Shaping a minibinder for a Plasmodium thioredoxin-like protein

A phenylalanine on a helix, with serines and an arginine nearby, marks this site on the target, a thioredoxin-like protein from Plasmodium. The binder has 63 residues and three helices. All structures and outcomes here come from computed predictions, not from measurements.

Target sequence: MNAFLLLAIVFSFLGFCRSEHNGTPGGNPAQKHQVISNAQELITKIDAEPVKSQYVTYIYHSSICSYCTKVTDSIKGNQHVEIIDFHEDSNLEELVQTEKPIVVLMKNINKGSSIDRSIFFAELNEKGGKIQVPALEIHDFIMYESDEIIKFYKHLIEKVGGGEGDSEESQEE

Starting binder: QSLESMNKGEIQEMAMRVISYLAKDAPPKVIEEIFDAYDDIGVETADEMIEFAKKVKEILENN

This is the structural model for those sequences.
């Protein structure tokens, strides 16, 4: 009885505070990472860089979030993509030794060690200004929204796997 | 909305929202301790969410 009343009071206060303060969802001009609003903007920035033999990306995700599952389902099993669980104590050099040209390092925010999750929460808040999943990180860019992340990976898969074999290469033959 | 009407996924999402709110101001070590409590309780039911909230209050009071 008393414990239930205490929970209801705490929960009601926290819920109201979050819904009342959504005017500036945590963007910070001093942030190291650049928040990208859509897939085409991110594609433009990535394609402006020299072509790489491997693209290393991170996804902040939750196993209880259907939008996160939508992203992973869109890329799992793809011959060009390696999906790997990432932990705070991971050796990145070992993880990226796969032959696959796209590496997707999964930062789980609701499962795994408590130190992993506490660090990933802090990272996502600092880099993107809000703790929201799914979120894609590549280089110094961070992008939210499952549909935009899916569009970006579709482009990246085409870029590494067969986009160069388009009509242009066929015509040159 | 009543806790008793919420399914496991809704309860766990509420717990993540509470932790997200606290992570804005609490030190990472405190958030780590809160995640330890979450795991120990295995928050899936309304009663477990109540137990979790009580433990979070204790952790905050001790830090």
């Amino acid at each position: 009885m008393n414990a239930f009343l205490l929970l209801a009071i705490v929960f009601s206060f926290l819920g109201f505070c979050r819904s009342e303060h959504n005017g500036t969802p945590g963007g910070n001009p001093a942030q190291k990472h650049q928040v990208i609003s859509n897939a085409q903007e991110l594609i433009t920035k990535i394609d402006a860089e020299p072509v790489k033999s491997q693209y290393v990306t991170y996804i902040y995700h939750s196993s209880i979030c259907s939008y996160c599952t939508k992203v992973t389902d869109s890329i799992k099993g793809n011959q060009h993509v390696e999906i790997i669980d990432f932990h705070e104590d991971s050796n990145l050099e070992e993880l990226v030794q796969t032959e696959k040209p796209i590496v997707v390092l999964m930062k789980n925010i609701n499962k795994g060690s408590s130190i992993d999750r506490s660090i990933f929460f802090a990272e996502l808040n600092e880099k993107g200004g809000k703790i929201q999943v799914p979120a894609l990180e590549i280089h110094d860019f961070i992008m939210y929204e499952s549909d935009e992340i899916i569009k970006f990976y579709k482009h990246l898969i085409e870029k590494v796997g067969g986009g160069e074999g388009d009509s242009e290469e066929s015509q040159e033959e | 909305q009543s806790l008793e009407s919420m399914n496991k996924g809704e309860i766990q999402e509420m717990a993540m929202r509470v932790i997200s709110y606290l992570a804005k101001d609490a030190p990472p070590k405190v958030i780590e301790e809160i995640f330890d409590a979450y795991d120990d309780i295995g928050v899936e039911t309304a009663d477990e969410m109540i137990e979790f909230a009580k433990k979070v209050k204790e952790i905050l009071e001790n830090n």

Each mutant is made from the incumbent, the best design so far, and compared with it. Mutations always refer to the binder.

Problem: What does I31L, in helix 2, do?

Solution: The predicted effect is strongly positive, and this mutant becomes the incumbent. Ile31 rests against the target's Ser118, while Leu31 also reaches Phe121 and Ala122. Branching farther from the backbone probably fits this surface better. Elsewhere, binder Lys24 and Asp25 gain hydrogen bonds to target Asn125, binder Met16 meets target Ile109, and binder Met49 leaves target Leu7.

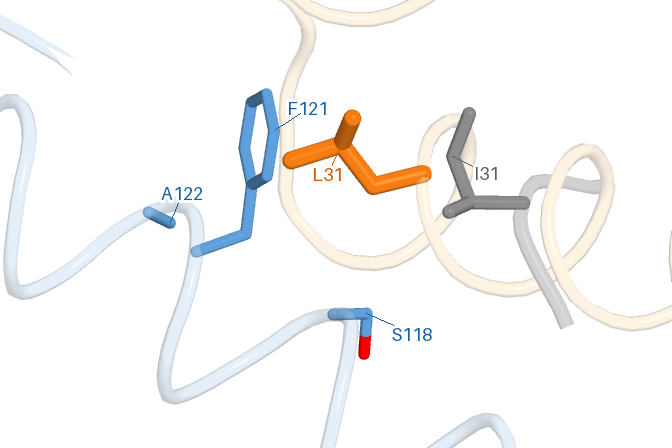
I31L beside target Ser118, Phe121 and Ala122, with the old side chain gray, the new one orange and target residues blue. In every panel, a dashed line is a polar contact in that particular model; the text goes by what most predictions agree on, which may be fewer bonds.

Problem: How does S20I in helix 1 fare alongside D25N in the following loop?

Solution: The pair has a large negative predicted effect. Ser20 had contacted target Ile131, and Asp25 had hydrogen-bonded to target Asn125. The mutant cannot be placed reliably, and this result alone cannot apportion blame.

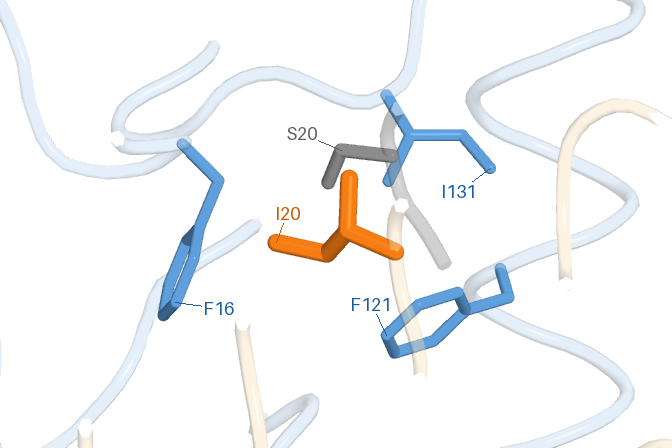
S20I with target Phe16, Phe121 and Ile131.

Problem: What follows from L22M in helix 1 together with L31F?

Solution: The effect is predicted to be strongly negative. Leu22 only grazed target Phe13 and Leu14, whereas Leu31 lay against the helix bearing target Phe121. A rigid ring might crowd that spot, but with paired mutations and no dependable pose, the cause stays open.

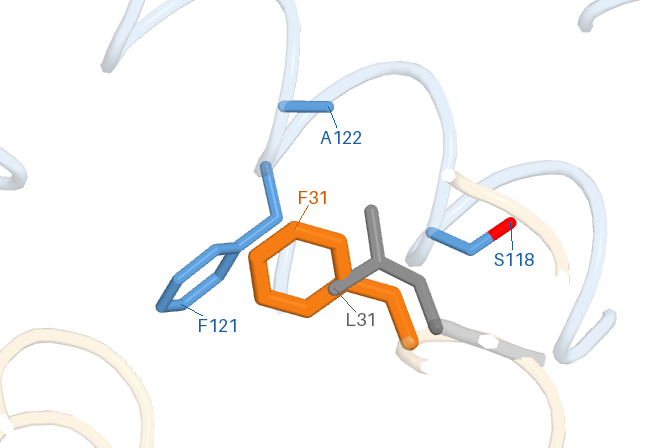
L31F with target Ser118, Phe121 and Ala122.

Problem: What does S20I do by itself?

Solution: Its predicted effect is strongly negative. Replacing the small serine beside target Ile131 leaves no trustworthy pose, suggesting that this incumbent does not readily accommodate isoleucine there.

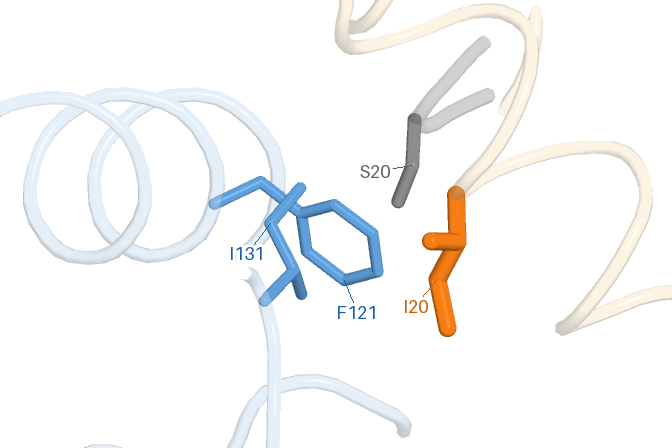
S20I with target Phe121 and Ile131.

Problem: How do the loop mutations E4S and D25E fare?

Solution: Together their predicted effect is sharply negative. Glu4 only brushed target Asn2, while Asp25 bonded to target Asn125. Glutamate's extra length could misalign that hydrogen bond, though the mutant's placement is uncertain and E4S may contribute.

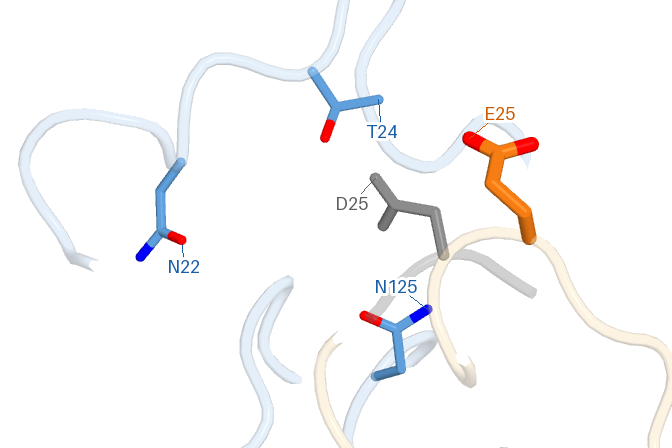
D25E with target Asn22, Thr24 and Asn125.

Problem: What comes of P28V, early in helix 2?

Solution: A positive predicted effect makes this the new incumbent. Pro28 skimmed target Ser118 and Ala122, whereas Val28 settles against Ser118. The binder shifts, and its Tyr21 loses contact with target Leu14. Closer packing or release from proline's backbone constraint may explain the gain.

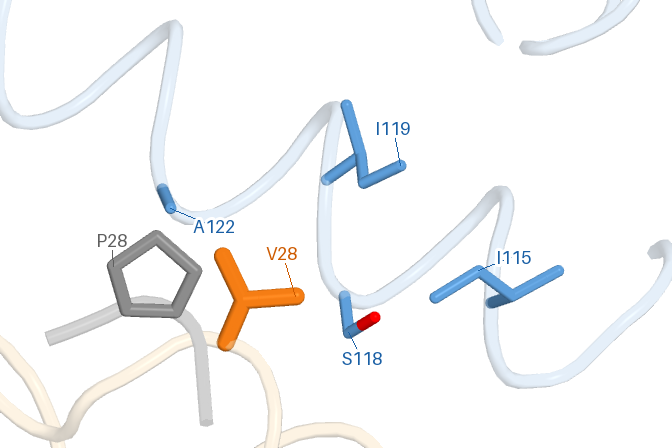
P28V with target Ile115, Ser118, Ile119 and Ala122.

Problem: What if helix 1 takes Q12M and E13Y?

Solution: The predicted effect is negative by a wide margin. Both positions go from glancing contact with target Ile64 to packing against it, and the pose moves. These added hydrophobic contacts do not explain the loss.

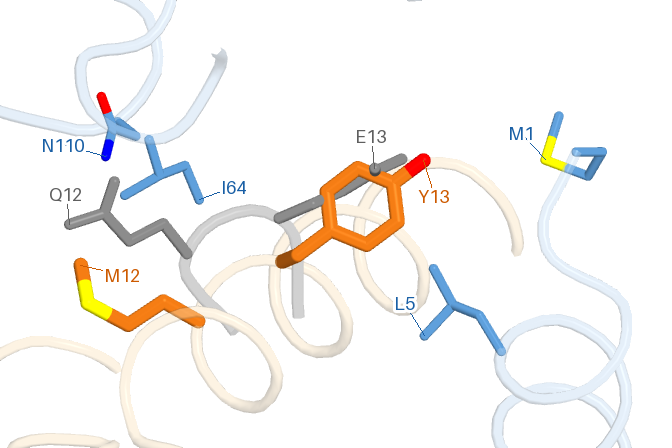
Q12M and E13Y with target Met1, Leu5, Ile64 and Asn110.

Problem: What does D25N do alone?

Solution: It has a strongly negative predicted effect. Asp25 had hydrogen-bonded to target Asn125, and the mutant finds no convincing pose. Asparagine is similar in size but neutral, with a donor replacing an acceptor oxygen, so the carboxylate itself appears to matter.

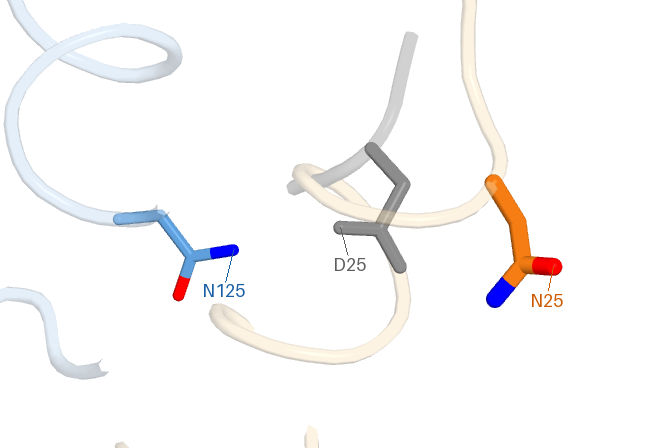
D25N with target Asn125.

Problem: How does L31H fare with A53S in helix 3?

Solution: The prediction is a large negative effect. His31 keeps target Ser118 and Phe121 but loses Ala122. Ser53 meets target Phe4, where alanine had no lasting contact. Burying a polar ring in place of leucine may be costly, although neither mutation is tested separately.

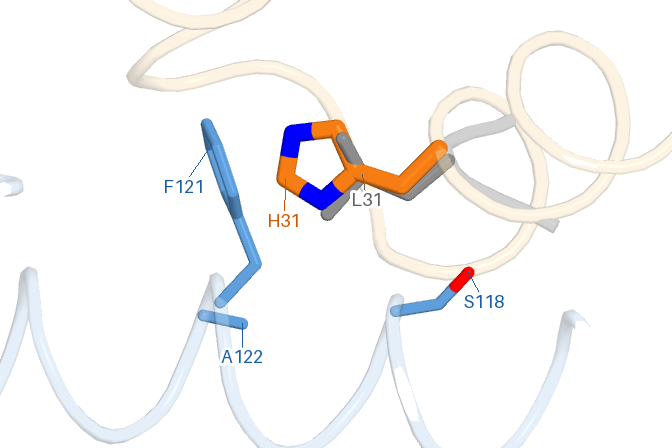
L31H with target Ser118, Phe121 and Ala122.

Problem: What happens when S20I is paired with M49L in helix 3?

Solution: The predicted effect is positive, and both mutations join the incumbent. Where Ser20 met target Ile131, Ile20 also engages Leu14, Phe16 and Phe121, a hydrophobic cluster suited to an aliphatic side chain. Neither Met49 nor Leu49 touches the target consistently, and binder Met16 loses target Ile109. Since S20I alone fared badly earlier, its fit seems to depend on M49L, the inherited P28V, or both.

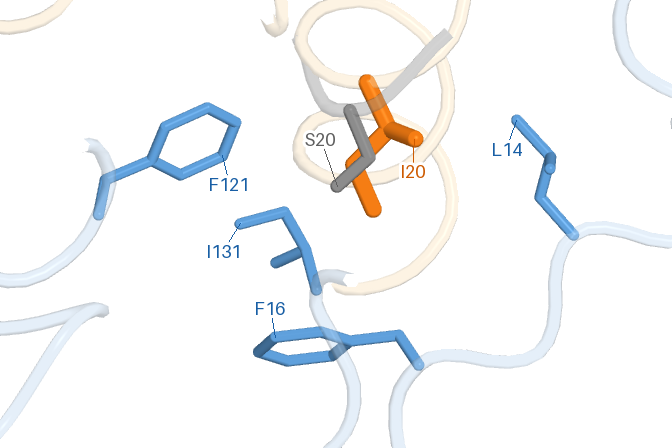
S20I with target Leu14, Phe16, Phe121 and Ile131.

Problem: What does D39T, in helix 2, bring?

Solution: The predicted effect is heavily negative. Asp39 formed a salt bridge with target Arg117, which neutral threonine cannot reproduce. That loss plausibly explains why no reliable pose emerges.

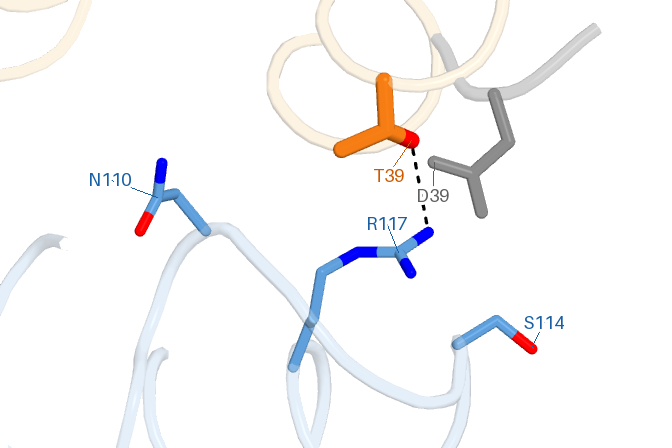
D39T with target Asn110, Ser114 and Arg117.

Problem: How does K24P, in the loop after helix 1, compare?

Solution: The predicted effect is neutral, so the incumbent stays. Lys24 lies against target Phe121 and hydrogen-bonds to Asn125 and the backbone of Gly129. Proline retains only the bond from its own backbone to Asn125, suggesting that the lysine side chain is dispensable.

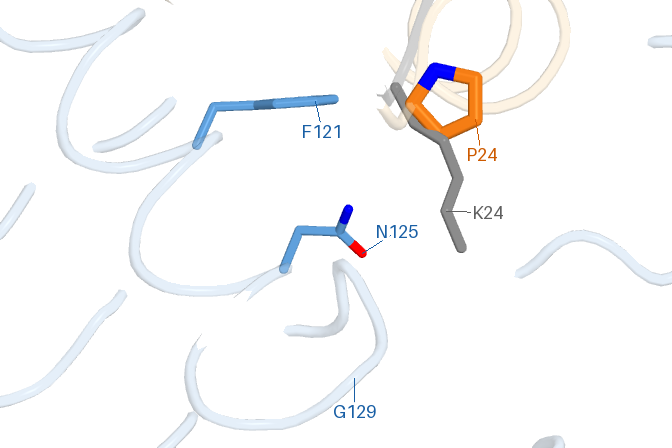
K24P with target Phe121, Asn125 and Gly129.

Problem: What results from exchanging acids with E13D and D39E?

Solution: This mutant's predicted effect is negative. Glu13 now rests on target Phe16 in the incumbent, but the shorter Asp13 scarcely reaches it or Ile64. Glu39 keeps the salt bridge to target Arg117 and adds packing there. Binder Met16 regains target Ile109, and binder Asp36 adds a backbone hydrogen bond to target Ser114. Reduced contact with Phe16 may outweigh these gains, but the mutations are not separated.

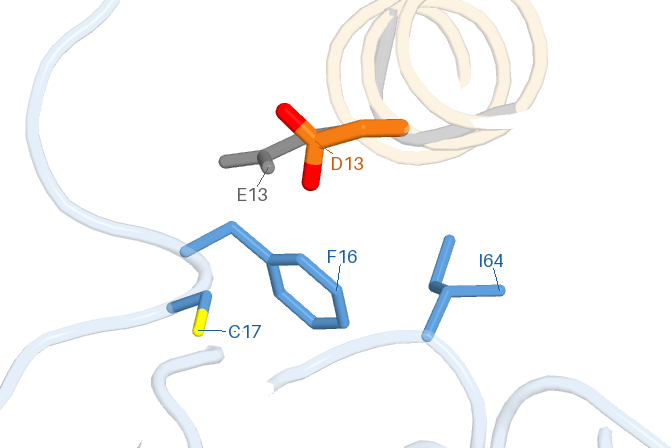
E13D with target Phe16, Cys17 and Ile64.

Problem: What does I19V do in helix 1?

Solution: The prediction is essentially unchanged, and Ile19 is kept. Valine still contacts target Phe121, so the extra carbon seems unnecessary. Binder Met16 picks up target Ile109, while binder Leu3 and Ile50 lose target Leu6.

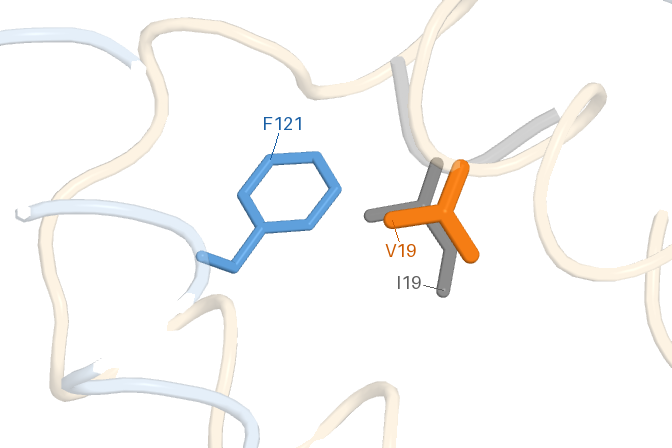
I19V with target Phe121.

Problem: How does F35D, in helix 2, fare?

Solution: A strongly negative effect is predicted. Phe35 spread across target Ser114, Arg117, Ser118 and Phe121, and the mutant has no dependable placement. A small, charged aspartate presumably cannot replace that broad ring, even with an arginine nearby.

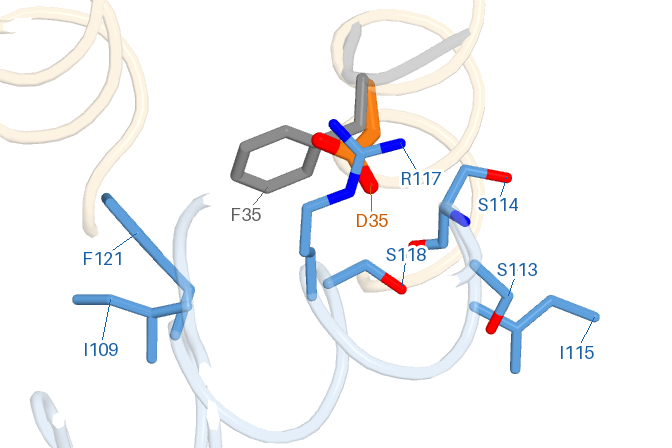
F35D laid onto the earlier design's pose, with target residues including Ser114, Arg117, Ser118 and Phe121.

Problem: What follows from I20W?

Solution: The predicted effect is negative. Tryptophan keeps target Phe121 and Ile131 and adds Lys130, but gives up Leu14 and Phe16. Binder Lys24 loses a hydrogen bond to target Asn125, while binder Met16 gains target Ile109. The bulky ring seems to fit the cluster less well than isoleucine does in this background.

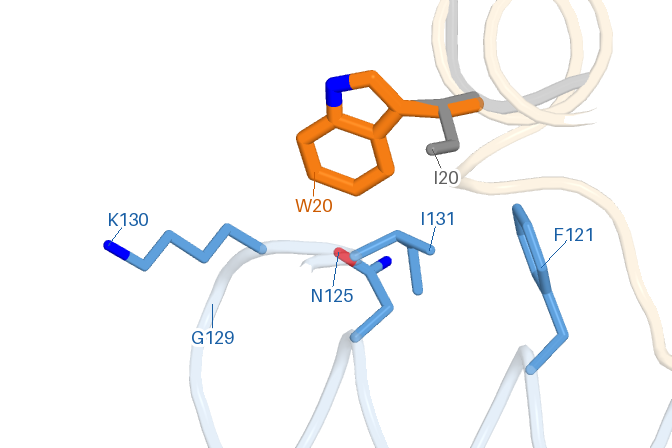
I20W, with the old binder laid onto the new pose, beside target Phe121, Asn125, Gly129, Lys130 and Ile131.

The best design of the series carries S20I, P28V, I31L and M49L. Its modelled interface is confident, and the predicted effect relative to the start is strongly positive.

Final binder: QSLESMNKGEIQEMAMRVIIYLAKDAPVKVLEEIFDAYDDIGVETADELIEFAKKVKEILENN

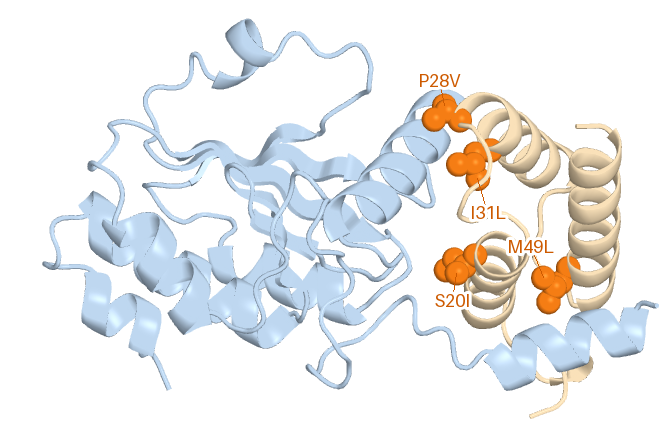
The final complex, with the target pale blue, the binder pale orange and side chains that differ from the start as orange spheres.

The predictions favor a binder that surrounds target Phe121 with hydrophobic side chains: phenylalanine at 35, leucine at 31, and isoleucine or valine at 19. Valine at 28 suits target Ser118, and isoleucine at 20 is favored only in the company of Val28 and Leu49. Around this core, they favor aspartate at 25 and a loop backbone facing target Asn125, plus an acid at 39 for target Arg117. They disfavor neutralizing those acids, putting aspartate at 35 or enlarging position 20 to tryptophan. Less certainly, because the evidence comes from paired mutations, they also argue against rings at 31 and against replacing the binder's Glu13.